A histidine in one of the target's loops lies where all three CDRs of the starting nanobody meet. The target is a bacterial protein containing a pyruvate/ketoisovalerate oxidoreductase catalytic domain. All structures and binding effects here are computed, not measured at the bench.

Target: MIEIKFKGRGGQGAVIASEILGRAFFLEGKYPQSFSIFGNERRGAPVFGFLRVDNEPILLKCQIKHPDHLIILDLSLTHEQEIFKELKPDGLILINSSKEMNSFANLKRFKIGLIDAGAIARSAGLGDTFNTAMLGAYVRLTHLVRMDTLIDAVRTMVPARVEENVRAVREAYEQTKVYEIEG

Starting nanobody: QVQLVESGGGLVQAGGSLRLSCAASGALSDFYTMTWFRQAPGKEREFVAAVDKSGDFTTYLPSVKGRFTISRDNAKNTVYLQMSSLKPEDTAVYYCGGIRLGSSSSSGGPGYWGQGTQVTVSS

A model of the two together, with the target as the first chain:
């Protein structure tokens, strides 16, 4: 079982991103379970998307307290101490930021993916709609779904600007920086 | 520096089986996801299979699902691709790859790749 948490603010599409990724896993014959938790639903309040995926049907109904993967759409929602408590010791974290990888050196015990999804979304003609780009970065980081499958899910589920979203997903896959151990 | 070395390729008749191995020169546990890709003559490199760090979560190209099995043995620093019911369209160079934990000095670069092993399936 893989447990995934999306952390974003209202309007950043954390919930729909979790649902698109769940669709991609479903299309590959896996069993996704998605749900969400809202803080204050408007005005940039915290929004959390959750996804469980397994090889078999999921009967769990409890919250995800210790995810395998954290997907950070908005870094302002998260402090490093919270990450160490929340993310599993061998966990993976994907961060949307324009900062350099060295800014995250304290997190090196985790697998770190880094992407400026905002810049990719603007370049693709999506303005500030960067949630689908984060999914392209997730596939680059994990390869737990195929890019073709993710793109099919994106085409089916995004409400508008389908080709722009597909372009952003492909570009994010290519541009994701991965924290690697130096020799 | 970690290196990945594929072996176990060869010539096989259609319907036959092969087991590919990928030996890591360092700790395989440093790799989150291990993958197999393949490249047929004149074609782009194609995803074949992936396995997560636990060994329990796997992903397959639809055309190989049910015929190929990926596994990893972190104690032996080895990833396997068990191939059965081989078809001529499975003919390719097979590459083992993975995405490793650690800092990156190169942005957007590919993960680690081996040199490849040739699989040829005759009709």
């Amino acid at each position: 079982m893989i447990e995934i948490k999306f952390k974003g603010r209202g309007g950043q599409g954390a919930v729909i991103a979790s649902e698109i990724l769940g669709r991609a896993f479903f299309l590959e014959g896996k069993y996704p379970q998605s749900f969400s938790i809202f803080g204050n639903e408007r005005r940039g309040a915290p929004v959390f998307g959750f996804l469980r995926v397994d090889n078999e049907p999921i009967l769990l109904k409890c919250q995800i307290k210790h995810p395998d993967h954290l997907i950070i759409l908005d870094l302002s929602l998260t402090h490093e101490q919270e990450i160490f408590k929340e993310l599993k010791p061998d966990g993976l974290i994907l961060i949307n930021s324009s900062k350099e990888m060295n800014s995250f050196a304290n997190l090196k015990r985790f697998k770190i993916g880094l992407i400026d999804a905002g810049a990719i979304a603007r370049s693709a003609g999506l303005g500030d709609t960067f949630n689908t780009a984060m999914l392209g970065a997730y596939v680059r980081l994990t390869h737990l779904v195929r890019m073709d499958t993710l793109i099919d899910a994106v085409r089916t589920m995004v409400p508008a600007r389908v080709e722009e979203n597909v372009r952003a997903v492909r570009e994010a896959y290519e541009q994701t920086k991965v924290y690697e151990i130096e020799g | 520096q970690v290196q990945l070395v594929e072996s176990g390729g060869g010539l096989v008749q259609a319907g036959g089986s092969l087991r590919l191995s990928c030996a890591a020169s360092g700790a395989l546990s440093d790799f989150y996801t291990m993958t197999w890709f393949r490249q047929a003559p004149g074609k782009e490199r194609e995803f074949v299979a992936a396995v997560d760090k636990s060994g329990d979560f796997t992903t397959y190209l639809p055309s190989v699902k049910g015929r190929f099995t990926i596994s990893r043995d972190n104690a032996k620093n080895t990833v396997y691709l068990q191939m059965s019911s081989l078809k001529p369209e499975d003919t390719a160079v097979y590459y083992c790859g993975g995405i490793r934990l650690g800092s990156s000095s190169s942005s957007g670069g590919p993960g680690y790749w081996g040199q490849g092993t040739q699989v040829t399936v005759s009709s």

Numbering runs sequentially along each chain, without an antibody scheme. Swaps are always in the binder, and each mutant is compared with the reference, the best design so far.

## Mutant 1

Phe57 to Leu is paired with Leu101 to Met. In CDR2, Phe57 rests against target Ile2, Phe25, Lys30, Val53 and Leu144; in CDR3, Leu101 lies against target Lys111. The predicted verdict is much weaker binding. No reliable pose emerges, perhaps because leucine cannot cover the broad, greasy patch that the ring does.

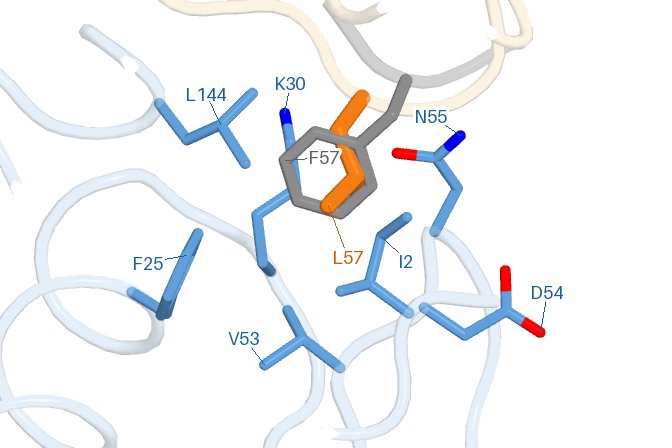
Phe57 to Leu near target Ile2, Phe25 and Leu144, with the old side chain gray, the new orange and target residues blue. Each close-up shows one of several predicted models, with close polar atoms joined by dashes; some don't hold up in repeat predictions, and the text doesn't count them.

## Mutant 2

Tyr32 to Glu comes with Ser103 to Lys. Tyr32, in CDR1, hydrogen-bonds to target His69 and touches Leu92; Ser103, in CDR3, bonds to the backbone of target Glu180. Per the model, the pair probably boosts affinity, and it becomes the reference.

Glu32 keeps the His69 bond and adds a salt bridge to target Lys111, while Lys103 forms one with target Asp90. Either charge pair could explain the gain, which comes despite binder Lys53 now lying near the like charge of Lys111.

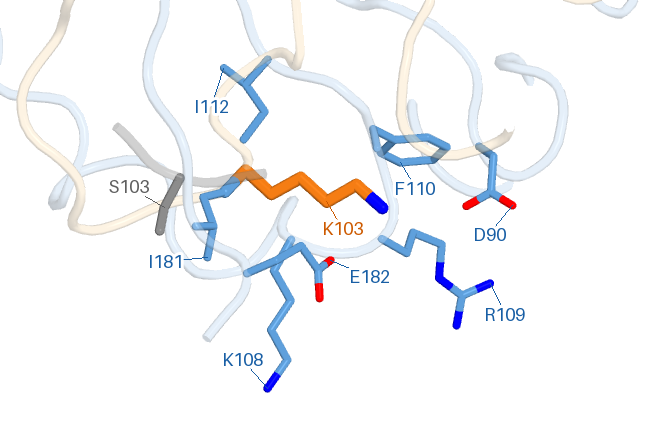
Ser103 to Lys near target Asp90, Lys108 and Phe110, with the old binder laid onto the new pose.

## Mutant 3

Phe57 to His accompanies Ile99 to Met. Phe57 covers its patch, and Ile99, in CDR3, contacts target Leu141, His143 and Val178. As a result of these swaps, much predicted affinity is lost. The complex cannot be placed with confidence; a smaller, polar ring may suit the greasy patch poorly.

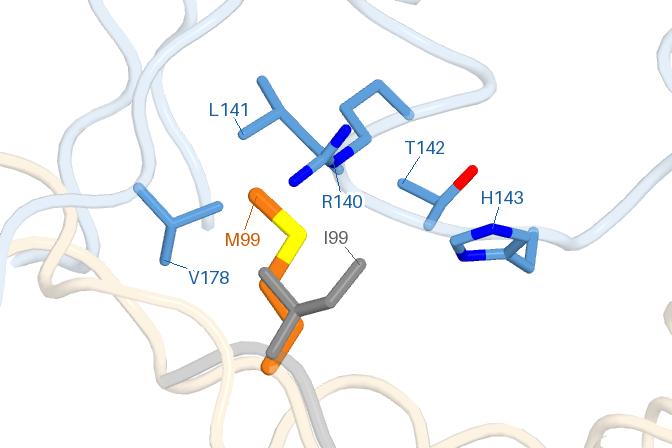
Ile99 to Met near target Leu141, His143 and Val178, laid onto the earlier pose.

## Mutant 4

The swaps are Phe31 to Asn and Ala50 to Asn. Phe31, in CDR1, grazes target Lys111, and Ala50, in CDR2, sits against target His143. Introducing them sharply lowers predicted affinity. With no dependable pose, crowding at His143 and a disturbed CDR1 are both possible causes.

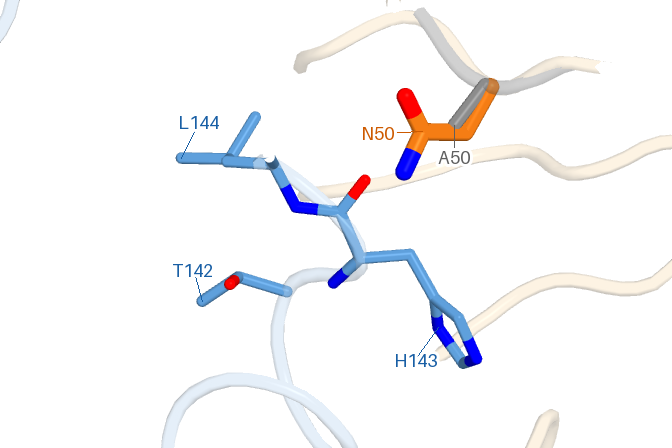
Ala50 to Asn near target Thr142, His143 and Leu144, laid onto the earlier pose.

## Mutant 5

Phe57 to Tyr adds a hydroxyl at the Ile2 patch of the target. Leu101 to Phe enlarges a side chain touching target Leu92, Lys111 and Leu141. Modelled affinity worsens greatly, and the pose is uncertain. The patch may have no place for a hydroxyl, though the two swaps cannot be separated.

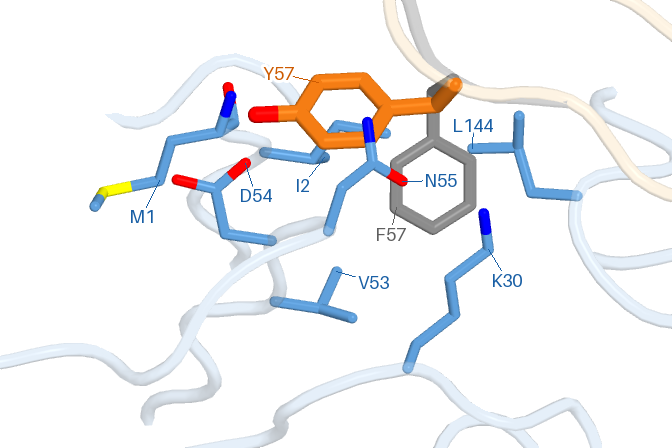
Phe57 to Tyr near target Ile2, Val53 and Leu144, laid onto the earlier pose.

## Mutant 6

Asp30 to Tyr joins Lys103 to Asn. Asp30, in CDR1, brushes target Lys111, while Lys103 pairs with target Asp90. The computed verdict is far poorer binding. No clear pose remains, but neither new residue can form a salt bridge, and the lost charges may matter.

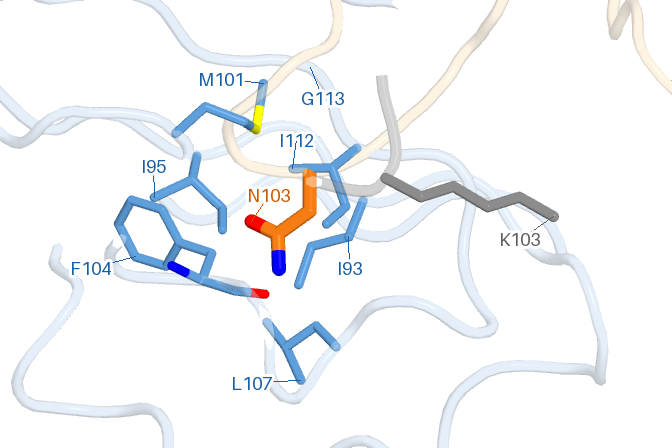
Lys103 to Asn near target Ile93, Phe104 and Ile112, laid onto the earlier pose.

## Mutant 7

Glu32 to Tyr restores the original residue, alongside Gly102 to Ser in CDR3. Glu32 pairs with target Lys111, and Gly102 makes backbone bonds with target Ile112 and Tyr179. Per the model, affinity probably falls.

Tyr32 still bonds to His69 but has no salt bridge. Ser102 loses the backbone bonds and only skims target Val178. Either loss could account for the decline.

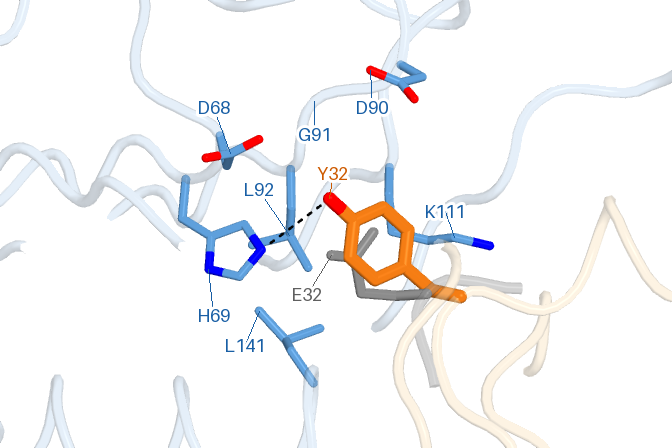
Glu32 to Tyr near target His69, Leu92 and Lys111.

## Mutant 8

Asp30 to Thr is combined with Phe57 to His. Asp30 lightly contacts target Lys111, and Phe57 spans the patch around target Ile2. With these swaps, a great deal of predicted affinity is lost, along with any trustworthy pose. His57 has now fared badly with two different partners, which casts suspicion on it.

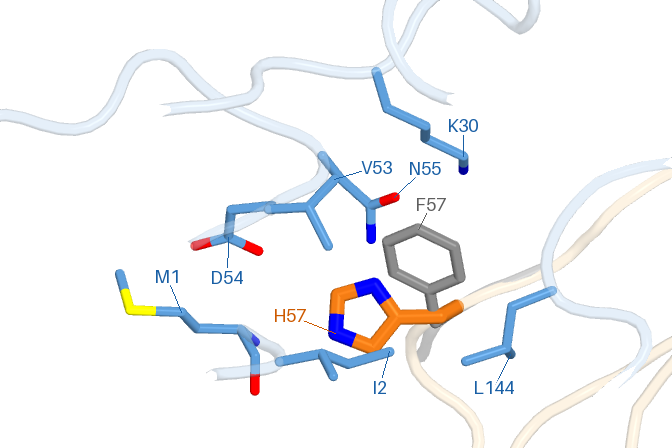
Phe57 to His near target Ile2, Lys30 and Leu144, laid onto the earlier pose.

## Mutant 9

Asp30 to Tyr, at the edge of target Lys111, comes with Gly109 to Tyr in CDR3. Gly109 shares a backbone hydrogen bond with target Val178. Introducing both lowers expected affinity steeply, and no convincing pose results. A bulky ring might prevent the close backbone approach that glycine allows.

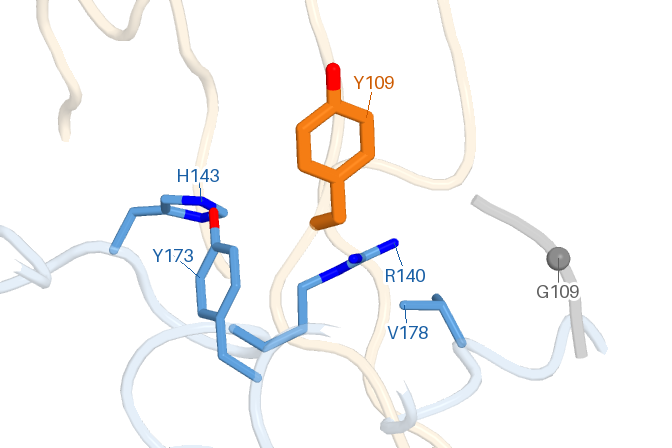
Gly109 to Tyr near target Arg140, Tyr173 and Val178, laid onto the earlier pose.

## Mutant 10

Phe31 to Leu accompanies Ser104 to Gly in CDR3. Both old residues are peripheral, Phe31 grazing target Lys111 and Ser104 target Met101 and Glu180. Predicted affinity worsens, and the pose becomes unreliable. Such faint contacts do not explain the result.

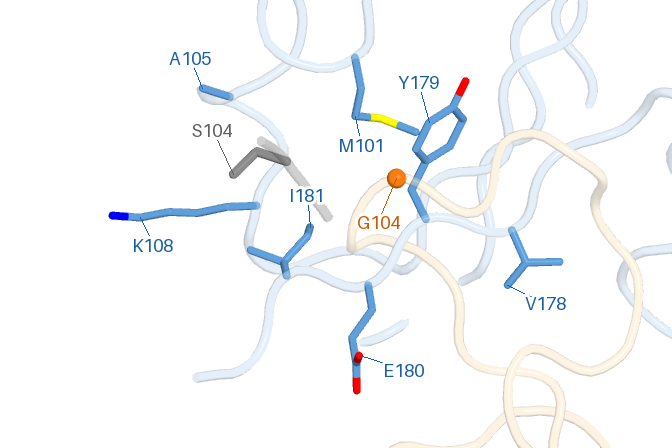
Ser104 to Gly near target Met101 and Glu180, laid onto the earlier pose.

## Mutant 11

The swaps are Ile99 to Leu and Gly102 to Glu. Ile99 touches target Leu141, His143 and Val178, and Gly102 bonds to the target backbone at Ile112 and Tyr179. The modelled verdict is weaker binding.

Leu99 trades His143 for Lys111, Glu102 finds no lasting contact, and binder Leu101 leaves target Leu92 and Leu141. The loop appears to sit less snugly.

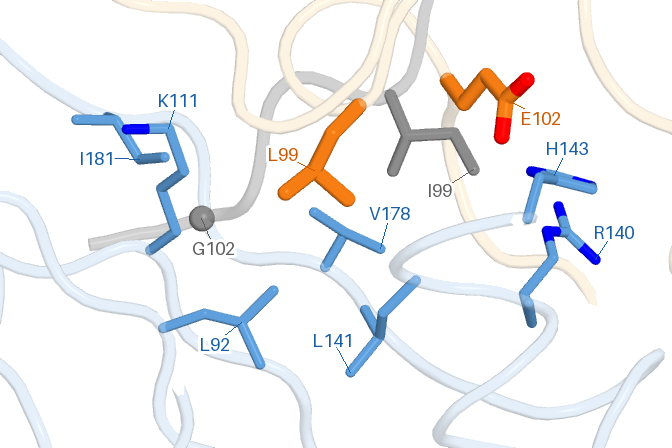
Ile99 to Leu and Gly102 to Glu near target Lys111, Leu141 and Val178.

## Mutant 12

Asp56 to Thr, in CDR2, is paired with Ser107 to Pro, in CDR3. The backbone of Asp56 bonds to target Asn55, and Ser107 skims target Val178, Tyr179 and Glu180. Per the model, the pair probably raises affinity, and it becomes the reference.

Thr56 keeps the bond, Pro107 has no persistent contact, and binder Leu101 loses target Leu141. The contacts do not explain the gain, though proline may stiffen the loop.

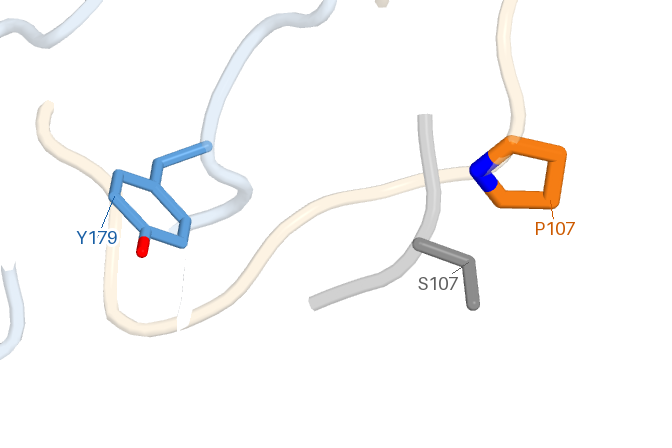
Ser107 to Pro near target Tyr179.

## Mutant 13

Phe31 to Ile joins Gly109 to Val. Phe31 still brushes target Lys111, while the backbone of Gly109 now bonds to target Arg140. As a result of the swaps, predicted affinity drops heavily, leaving no credible pose. Both residues may serve loop shape, which branched side chains could distort.

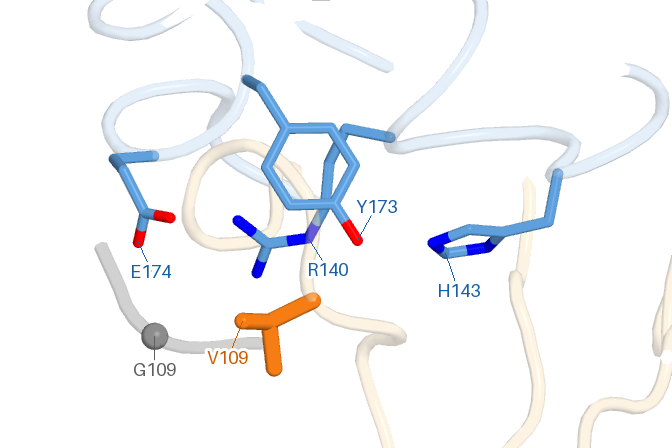
Gly109 to Val near target Arg140, Tyr173 and Glu174, laid onto the earlier pose.

## Mutant 14

Arg100 to Met and Leu101 to Thr alter CDR3 neighbors. Arg100 leans on target Ile181; Leu101 now touches target Phe110, Lys111 and Ile181, with a backbone bond to the last. Introducing them greatly lowers computed affinity. The pose is unresolved, and threonine may offer too little nonpolar surface here.

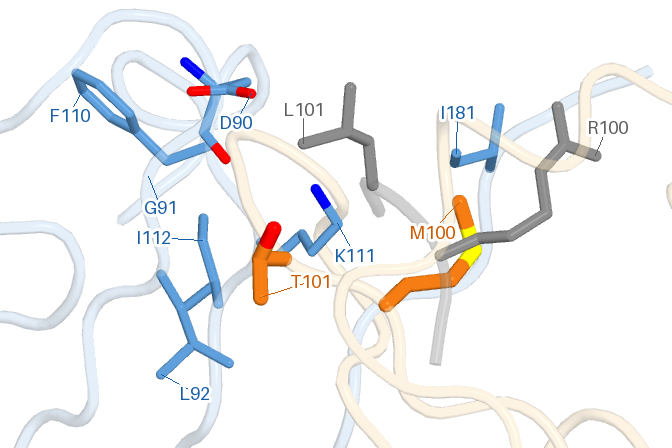
Arg100 to Met and Leu101 to Thr near target Phe110, Lys111 and Ile181, laid onto the earlier pose.

## Mutant 15

Leu101 to Phe returns, with Pro110 to Asp in CDR3. Leu101 contacts target Phe110, Lys111 and Ile181, and Pro110 grazes target Arg140. Predicted affinity improves, making this the reference.

Phe101 settles among target Leu92, Lys111, Ile112, Leu141 and Val178, while Asp110 still only grazes Arg140. Binder Ser29 gains a backbone bond to Lys111, and Ala50 leaves His143. The ring's hydrophobic packing is the likelier cause, which suggests that Tyr57 was the liability in mutant 5, though the background differs.

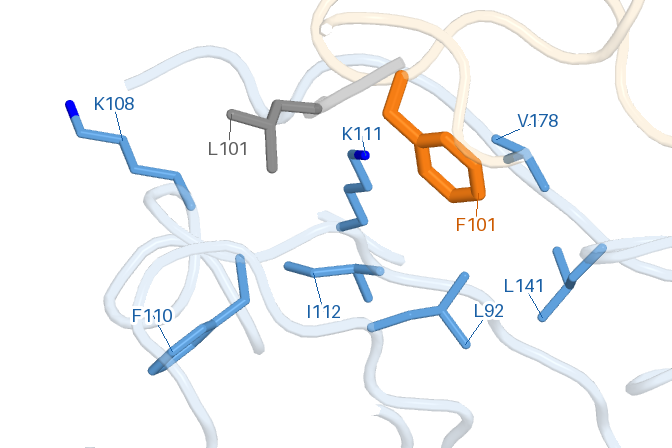
Leu101 to Phe near target Leu92, Ile112, Leu141 and Val178.

## Mutant 16

Phe101 to Asp comes with Pro107 to Val. Phe101 occupies the cluster around target Leu92, and Pro107 just reaches target Lys177. The predicted verdict is a large loss of binding, with no settled pose. Burying a carboxylate among nonpolar side chains is probably costly.

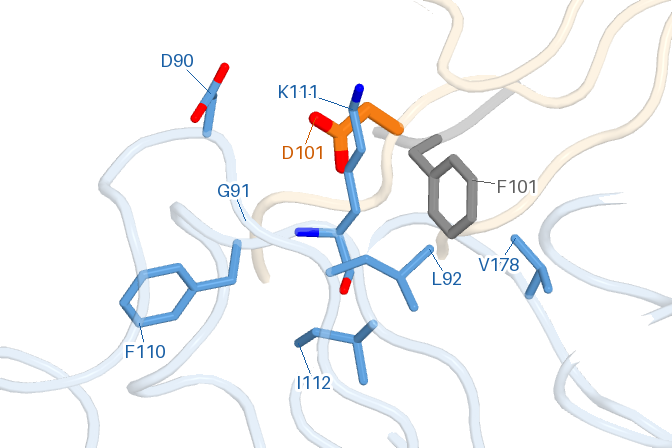
Phe101 to Asp near target Leu92, Lys111 and Val178, laid onto the earlier pose.

## Mutant 17

Asp52 to Gly, in CDR2, accompanies Gly102 to Asp. Asp52 lightly touches target Ile2 and Leu144, and Gly102 now only brushes target Glu180. Per the model, affinity probably declines.

Gly52 retains faint contact with Leu144, and Asp102 skims target Val178, Tyr179 and Glu180. These small changes explain little, but every mutant giving position 102 a side chain has lost ground.

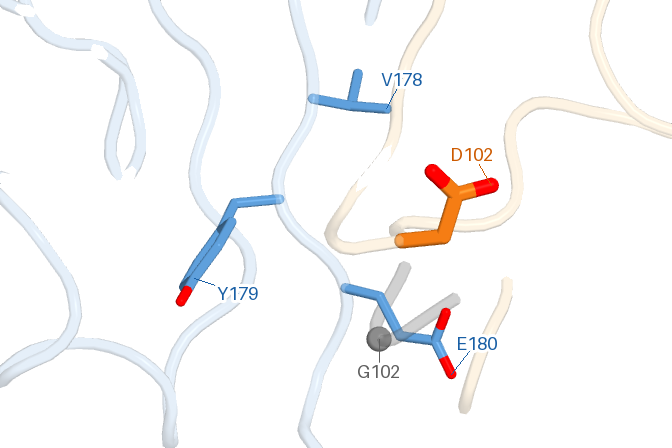
Gly102 to Asp near target Val178, Tyr179 and Glu180.

## What the target asks of a binder

The best design is mutant 15, carrying Tyr32 to Glu, Asp56 to Thr, Leu101 to Phe, Ser103 to Lys, Ser107 to Pro and Pro110 to Asp. It is predicted to bind far better than the start, with moderate confidence in its interface.

Final nanobody: QVQLVESGGGLVQAGGSLRLSCAASGALSDFETMTWFRQAPGKEREFVAAVDKSGTFTTYLPSVKGRFTISRDNAKNTVYLQMSSLKPEDTAVYYCGGIRFGKSSSPGGDGYWGQGTQVTVSS

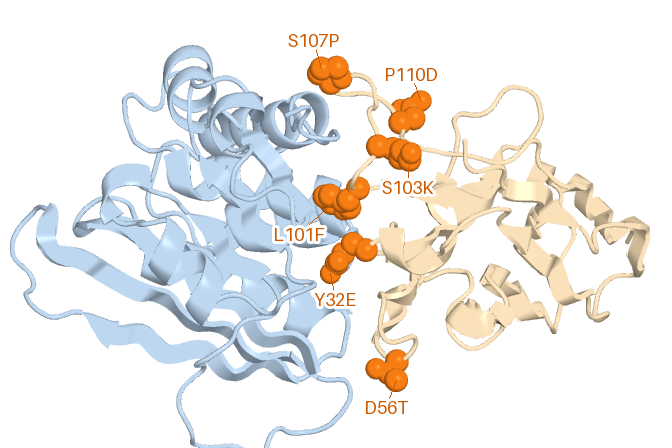
The final complex, with the target pale blue, the binder pale orange and side chains that differ from the start as orange spheres.

The predictions favor two phenylalanine anchors: Phe57 on the target's Ile2, Phe25 and Leu144 patch, and Phe101 among its Leu92, Ile112, Leu141 and Val178. Around them, they favor complementary charges, with binder Glu32 facing target Lys111 and binder Lys53 facing target Asp90. Binder Thr33, Thr59 and Lys103 hydrogen-bond to the target backbone; Lys103 no longer makes its earlier salt bridge.

Because swaps come in pairs, individual effects remain inferences. On that footing, the predictions favor keeping Asp30, Phe31, Ile99 and the glycines at binder positions 102 and 109, and avoiding smaller or more polar side chains at either anchor.